Biochemist: The target is an F5/8 type C domain-containing protein from Terriglobia: MAPAFLLPESTAREGGQGPEFRLDAHTRQPLLLTLGINRILEQESLEVSVWGSCDGKEWRPLVAFPPKSYCGKYHLTLDLARHSDVAMLRAQWTMSRWDQDRPQPLFGFYVYAEELQLHVAGAA

The starting design is an 89-residue minibinder: SLEEILEGIDIENITEEEIEKVVKEMEKLVKKLKKKKKKSKKEKWLYKLAENTINNYIIFKRNPIAREVLLESLREFAQFYLQLKKELQ

Here is the predicted structure of the unmutated complex.
């Protein structure tokens, strides 16, 4: 599959989900997933997961980034060979508050996907 | 113990034998946490950090080029785990 954003750079104050991303029918290589967080307004945590579906109706979680509270680029691997029934992906996220008296959080972030082999070959 | 293992390794120069030893202890931790009916917020975080590292290890075994992603997850787990153990003492 060509490298693509599962979730383009977005600003969010609550949980949500991204658009459907249809996989190439022959994509079986492990994916490198990148969660880039470039903006955090409050001291909260963001939990981002990647979900899969065979038909766009029933979705299940495939893999999840651990909770994040700091800006940075974070990486996760997804082995699509173990999910041969999956035809499409979708990013989903939740937020949690450390202190209930604080304002709503704000996170600026994106989720990017590429084949693991291609990333390593092109990067140091 | 997992604490002793993590304190005794240098992640930047970690061997595959040391990685396997840590992952085996992480698998035991995950099984223990799965059985708990109630988990604190920090235990839920620890569970997710361990699951991430185990997932990366599985991929690393078949794709050695994933080593740096595995080490990233191992560093994150180790930092959180050791800090949590320090706070509980």
């Amino acid at each position: 599959m060509a490298p693509a954003f599962l979730l383009p750079e977005s600003t969010a104050r609550e949980g949500g989900q991204g658009p459907e991303f249809r996989l190439d029918a022959h994509t079986r290589q492990p994916l490198l997933l990148t969660l880039g967080i470039n903006r955090i307004l409050e001291q909260e945590s963001l939990e981002v997961s990647v979900w899969g579906s065979c038909d766009g109706k029933e979705w299940r979680p495939l893999v999840a980034f651990p909770p994040k509270s700091y800006c940075g680029k974070y990486h996760l691997t997804l082995d699509l060979a173990r999910h041969s029934d999956v035809a499409m992906l979708r990013a989903q996220w939740t937020m949690s508050r450390w202190d209930q008296d604080r304002p709503q959080p704000l996170f600026g972030f994106y989720v990017y996907a590429e084949e693991l082999q291609l990333h390593v070959a092109g990067a140091a | 113990s997992l604490e002793e293992i993590l304190e005794g390794i240098d992640i930047e120069n970690i061997t595959e034998e040391e990685i396997e030893k840590v992952v085996k202890e992480m698998e035991k931790l995950v099984k223990k946490l799965k059985k708990k009916k109630k988990k604190s917020k920090k235990e839920k975080w620890l569970y997710k950090l361990a699951e991430n590292t185990i997932n990366n290890y599985i991929i690393f075994k078949r794709n050695p080029i994933a080593r740096e992603v595995l080490l990233e997850s191992l560093r994150e787990f180790a930092q959180f785990y050791l800090q949590l153990k320090k706070e509980l003492q």

How does it sit?

Structural biologist: Every structure and effect here is predicted, and none is measured. The binder uses helices 3 and 4 and their connecting loop. Its W45, L49 and N52 cover the target's P66 and P67, while N55, N56, I59, V69 and E72 follow the target strand around H75 and T77. Binder K48 and E76 form salt bridges with target E47 and K68, respectively.

Biochemist: What's the likely effect of the first round's binder substitutions, I59→L and E72→D?

Structural biologist: A large predicted loss in binding, with no reliable pose. I59 lay against target T77, L78 and D79, and E72 hydrogen-bonded to target H75. The shorter aspartate may not reach, though either substitution could be responsible.

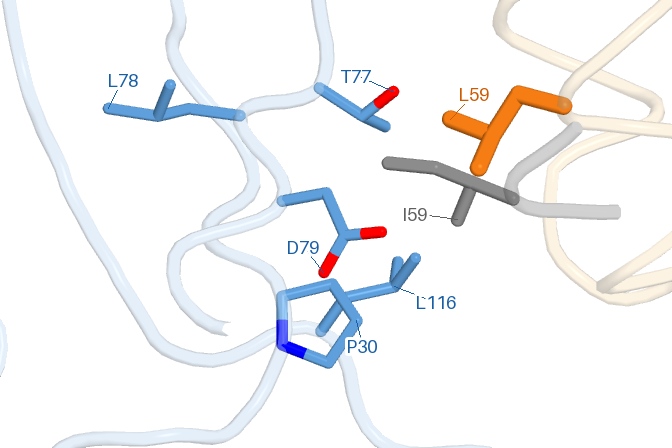
I59→L near target P30, T77, L78, D79 and L116, with the old side chain gray, the new one orange and target residues blue. Only one of the repeated predictions is pictured each time, with dashes for its possible hydrogen bonds; the description keeps to bonds found in a majority of the models.

Biochemist: Does binding rise after I65→Y and E76→W?

Structural biologist: No, it is predicted to fall steeply, and the binder cannot be placed with confidence. I65 touched target L116, Q117 and V120, and E76 paired with target K68. Added bulk or the missing charge could explain it.

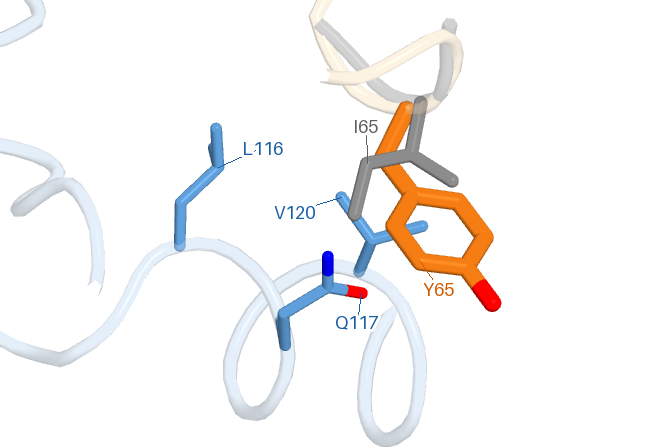
I65→Y, overlaid on the earlier pose, near target L116, Q117 and V120.

Biochemist: Will the target be bound less tightly after R62→K?

Structural biologist: No, about equally tightly in the prediction. R62 sat near the like charge of target R82. Lysine makes no lasting contact but is still positive, so it may offer little relief. The starting design remains the baseline.

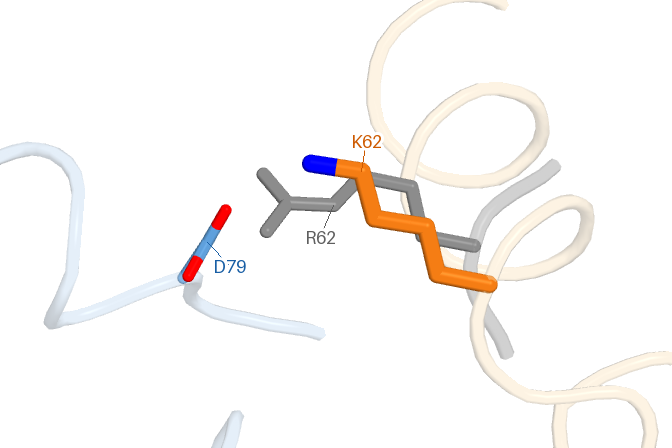
R62→K beside target D79.

Biochemist: How would you characterise the impact of N52→K and V69→F on the bound state?

Structural biologist: The modelled complex is strongly destabilised, leaving no dependable pose. N52 rested on target P66, and V69 on target H75 and T77. Both replacements are larger and may crowd the interface.

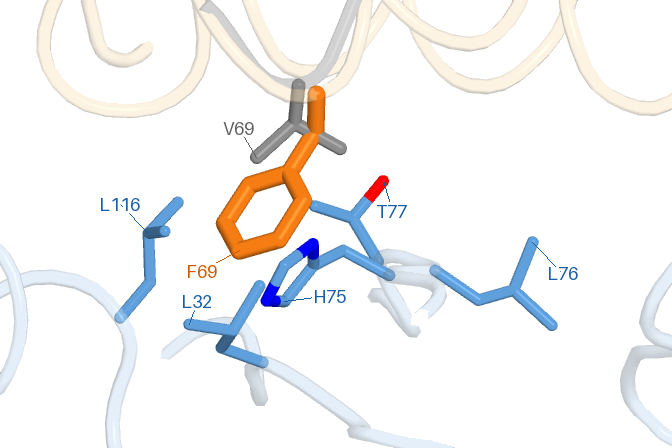
V69→F, overlaid on the earlier pose, near target L32, H75, L76, T77 and L116.

Biochemist: True or false: N52→K with R62→E would boost affinity.

Structural biologist: False; predicted affinity drops sharply, again without a trustworthy pose. Glutamate might be expected to suit target R82, so suspicion falls on lysine beside target P66. It is shared with the previous round, though not tested alone.

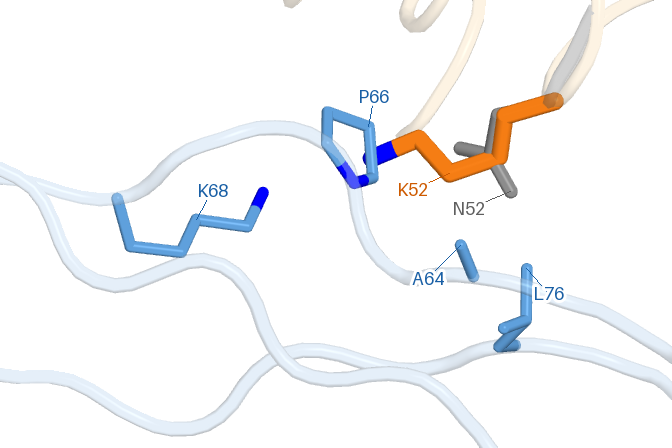
N52→K, overlaid on the earlier pose, near target A64, P66, K68 and L76.

Biochemist: What's the likely effect of W45→M and I59→A?

Structural biologist: No real change in predicted binding, so neither is kept. Methionine retains target P67 but gives up S45 and W98, while alanine only grazes target T77. Binder I65 picks up target L118. Apparently neither position needs its full bulk.

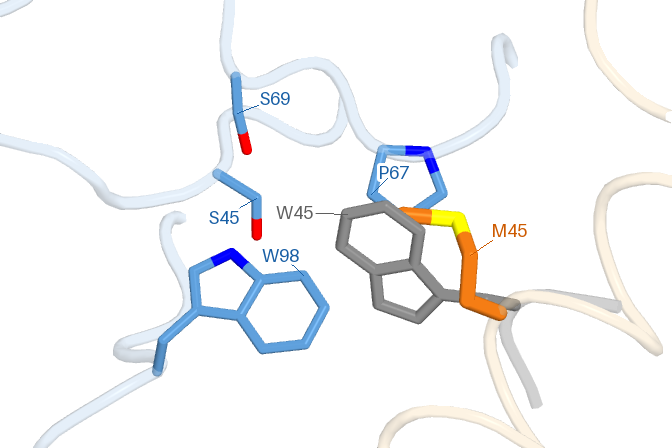
W45→M near target S45, P67, S69 and W98.

Biochemist: Does binding rise after I58→Q?

Structural biologist: No, computed binding stays flat, and the baseline stands. Isoleucine only brushed target R82 and glutamine finds no regular partner, so little changes at the interface.

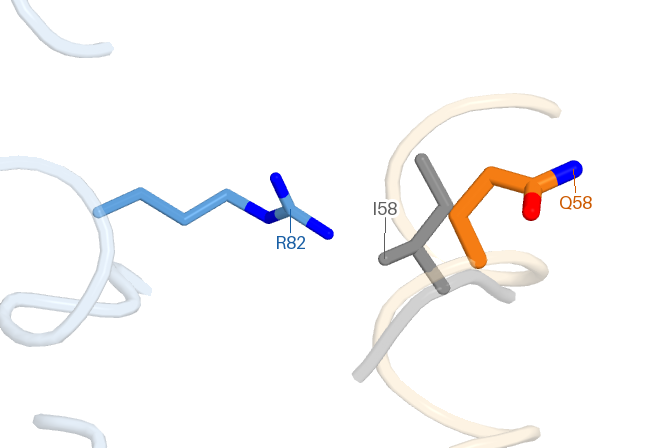
I58→Q beside target R82.

Biochemist: Will the target be held less tightly after N63→F and I65→Q?

Structural biologist: No, more tightly by prediction, and this becomes the baseline. In the binder's loop, N63 hardly reached the target, whereas phenylalanine rests against its P30 and Q117. Q65 keeps target L116 and Q117 but loses V120, and binder I59 gains target P30. Aromatic rings stack well on proline, a plausible reason, although the substitutions share the credit.

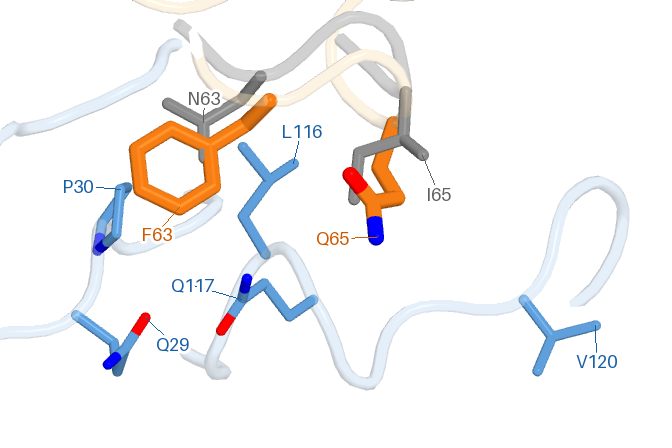
N63→F and I65→Q near target Q29, P30, L116, Q117 and V120.

Biochemist: How do K41→L and F63→W affect the bound state?

Structural biologist: It is predicted to be stabilised, and both carry forward. K41 only skimmed target W98, and leucine has no consistent contact here. Tryptophan stays on target P30 but leaves Q117, while binder Q65 gains target L118. The broader ring may cover proline better, or leucine may favor the helix; the contacts don't settle it.

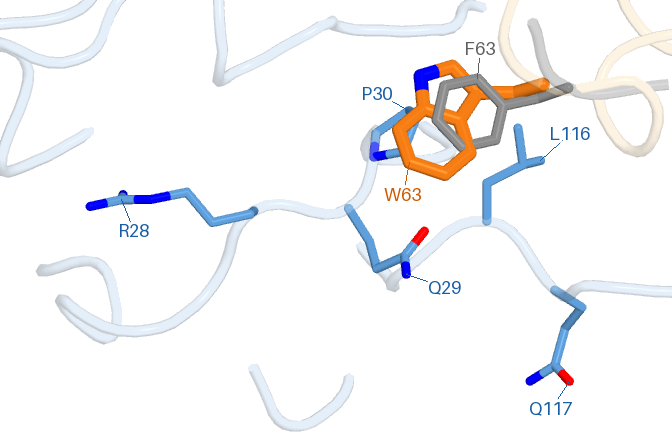
F63→W near target R28, Q29, P30, L116 and Q117.

Biochemist: True or false: K48→T with W63→V would raise affinity.

Structural biologist: False; predicted affinity stays level, and neither is adopted. Threonine gives up the salt bridge to target E47 and touches P66, while valine shifts from target P30 to L116 and Q117. New hydrogen bonds may compensate: binder N52 to the backbone of target A64, and binder N55 to target R82.

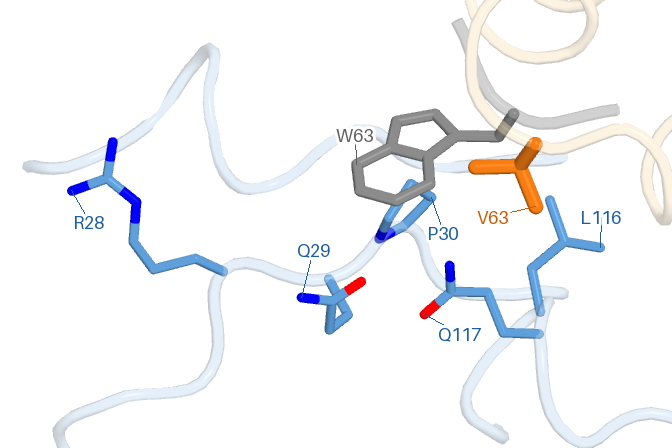
W63→V near target R28, Q29, P30, L116 and Q117.

Biochemist: What should we expect from I58→E?

Structural biologist: A predicted gain in binding, making this the new baseline. Neither residue holds a contact with the target, so direct contacts don't explain it. Glutamate might attract target R82 from a distance, or steady binder R62 one helical turn away. Either would fit neutral glutamine making no difference earlier.

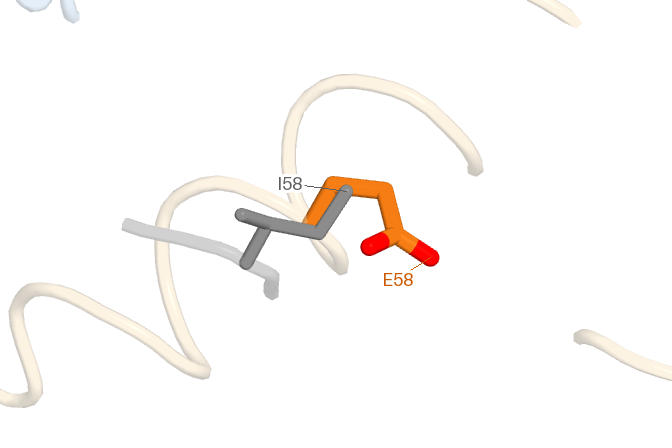
I58→E, with no target residue near enough to be drawn.

Biochemist: Does binding go up after E76→L?

Structural biologist: No, predicted binding falls a long way, and no convincing pose emerges. This lone substitution in helix 4 removes the charge that paired with target K68. That suggests the salt bridge is important, consistent with the round that put tryptophan here.

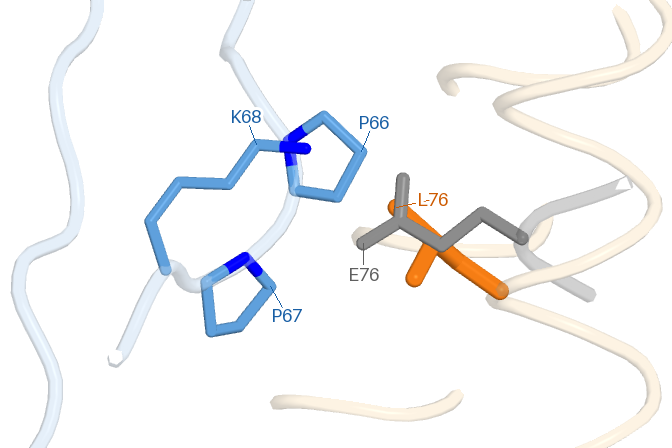
E76→L near target P66, P67 and K68.

Biochemist: Will the grip loosen after I59→V and R62→K?

Structural biologist: No, it is expected to be about as tight, so the baseline holds. Valine keeps target T77 and adds P30, and lysine preserves the salt bridge that R62 now makes with target D79. Binder W63 loses the hydrogen bond it has to D79 in this baseline, perhaps offset by new ones from binder N55 and N56 to target T77.

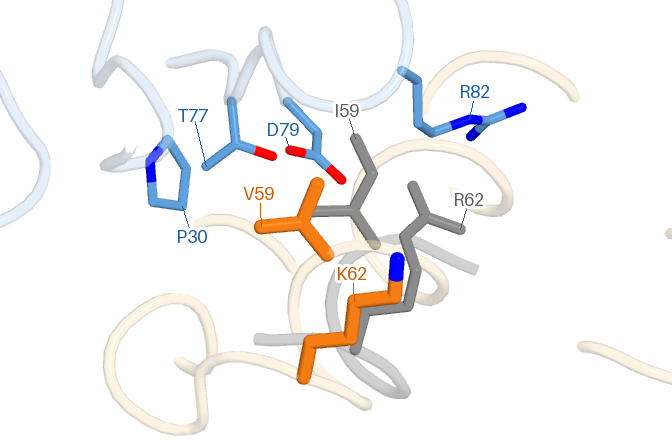
I59→V and R62→K near target P30, T77, D79 and R82.

Biochemist: How would you describe the bound state after W45→D and W63→S?

Structural biologist: Greatly destabilised, according to the prediction. W45 covered target S45, P67 and W98, and W63 engaged target P30 and D79. Aspartate now scarcely reaches target P67, and serine just brushes target L116. Replacing both rings with small polar groups probably sacrifices too much buried surface, though their shares can't be separated.

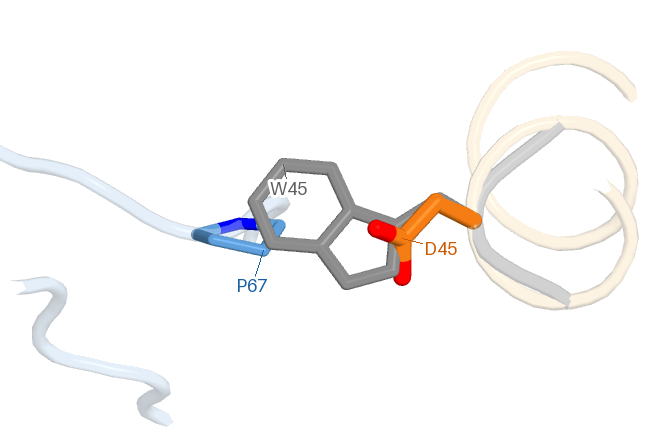
W45→D near target P67, with the old binder overlaid on the new pose.

Biochemist: True or false: K44→E with K48→T would increase affinity.

Structural biologist: False; computed affinity goes down. Binder position 44 has no stable contact either way. Threonine again forfeits the pairing with target E47, and binder W45 slips off target S45. Since K48→T was tolerated alongside W63→V, the cost may come from K44→E or the combined loss of positive charge.

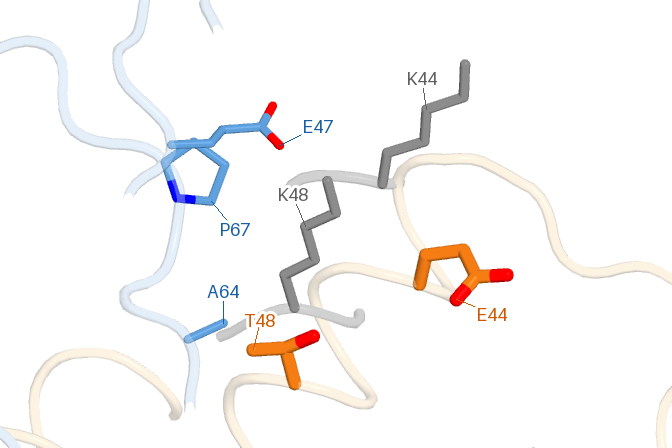
K44→E and K48→T, shown with target E47, A64 and P67.

Biochemist: What's the likely result of I59→V and P64→E?

Structural biologist: A loss in predicted binding. Valine again meets target P30 and T77, and binder position 64 makes no firm contact before or after. The hydrogen bonds shift as they did in the neutral I59→V round, so I suspect the loss of proline, whose ring may hold the loop in shape.

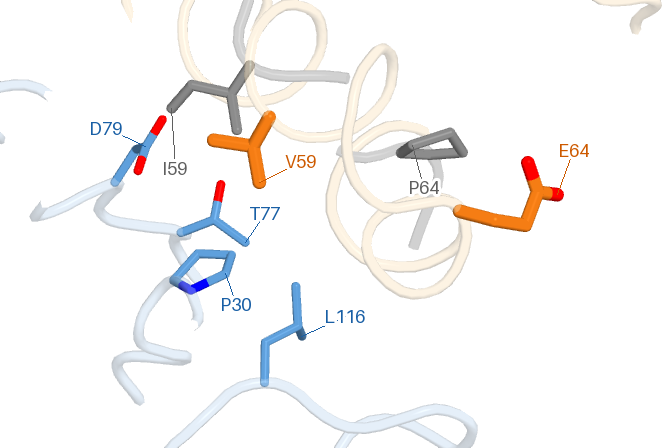
I59→V and P64→E, shown with target P30, T77, D79 and L116.

Biochemist: Does binding rise with W63→V and P64→E?

Structural biologist: No, it is predicted to drop heavily. Valine trades tryptophan's hold on target P30 and D79 for L116 and Q117, E64 finds no partner, and binder K48 leaves target P67. W63→V was tolerated in a variant that kept the proline, so a looser loop may make the ring harder to spare.

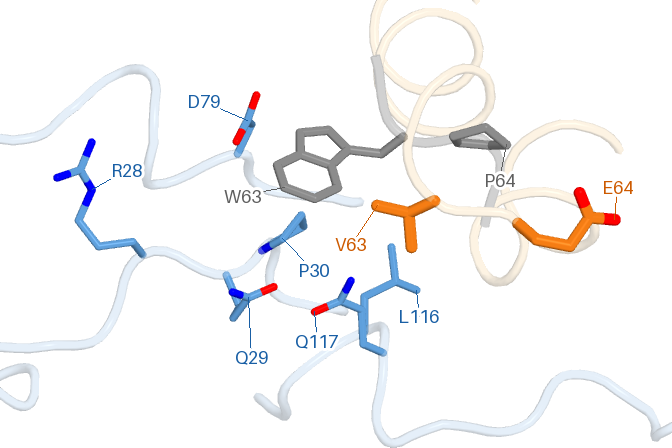
W63→V and P64→E, shown with target R28, Q29, P30, D79, L116 and Q117.

Biochemist: Will the target be bound less tightly after E72→S?

Structural biologist: Yes, far less tightly in the prediction. From helix 4, E72 lay against target H75 and hydrogen-bonded to both its backbone and side chain. Serine keeps none of this, presumably being too short, which also fits the earlier round with aspartate.

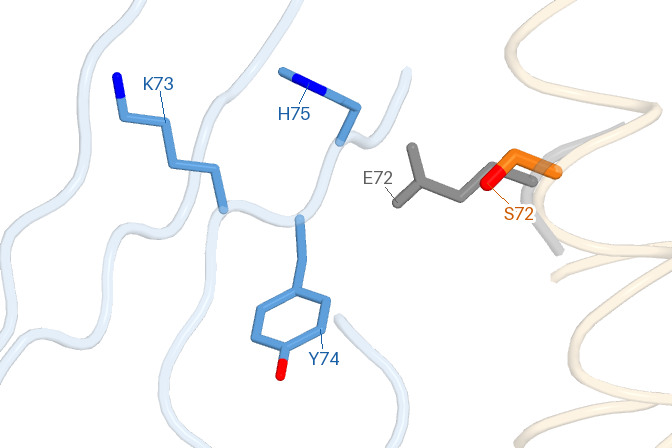
E72→S near target K73, Y74 and H75.

Biochemist: Which design comes out best overall?

Structural biologist: The one carrying K41→L, I58→E, N63→W and I65→Q. It is predicted to bind far better than the start, with a confidently modelled interface in which binder L41 does touch target W98.

Its sequence is: SLEEILEGIDIENITEEEIEKVVKEMEKLVKKLKKKKKKSLKEKWLYKLAENTINNYEIFKRWPQAREVLLESLREFAQFYLQLKKELQ

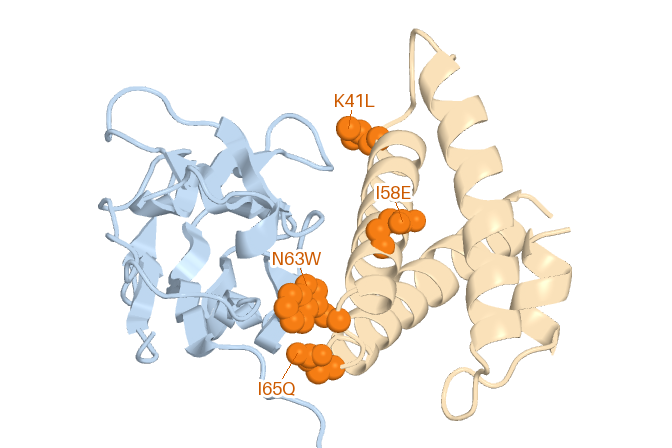
The whole final complex, with the target pale blue, the binder pale orange and side chains that differ from the start as orange spheres.

Biochemist: So what does this target want from a binder?

Structural biologist: The predictions most clearly favor glutamates at binder positions 72 and 76, reaching target H75 and K68. They also favor glutamate at 58, outside the direct interface. In the loop, they lean toward an aromatic at 63 against target P30, proline at 64, and glutamine at 65 along target L116 to L118, though that evidence comes from paired substitutions.

On helix 3, they suggest a sizeable nonpolar residue at 45 over target P67, and keeping the lysines at 44 and 48. Position 59 appears to tolerate smaller nonpolar side chains, and either arginine or lysine at 62 can pair with target D79. The predictions argue against shortening 72 or making 76 hydrophobic. Less certainly, they disfavor lysine at 52, bulky aromatics at 65 or 69, and replacing both interface tryptophans with small polar residues.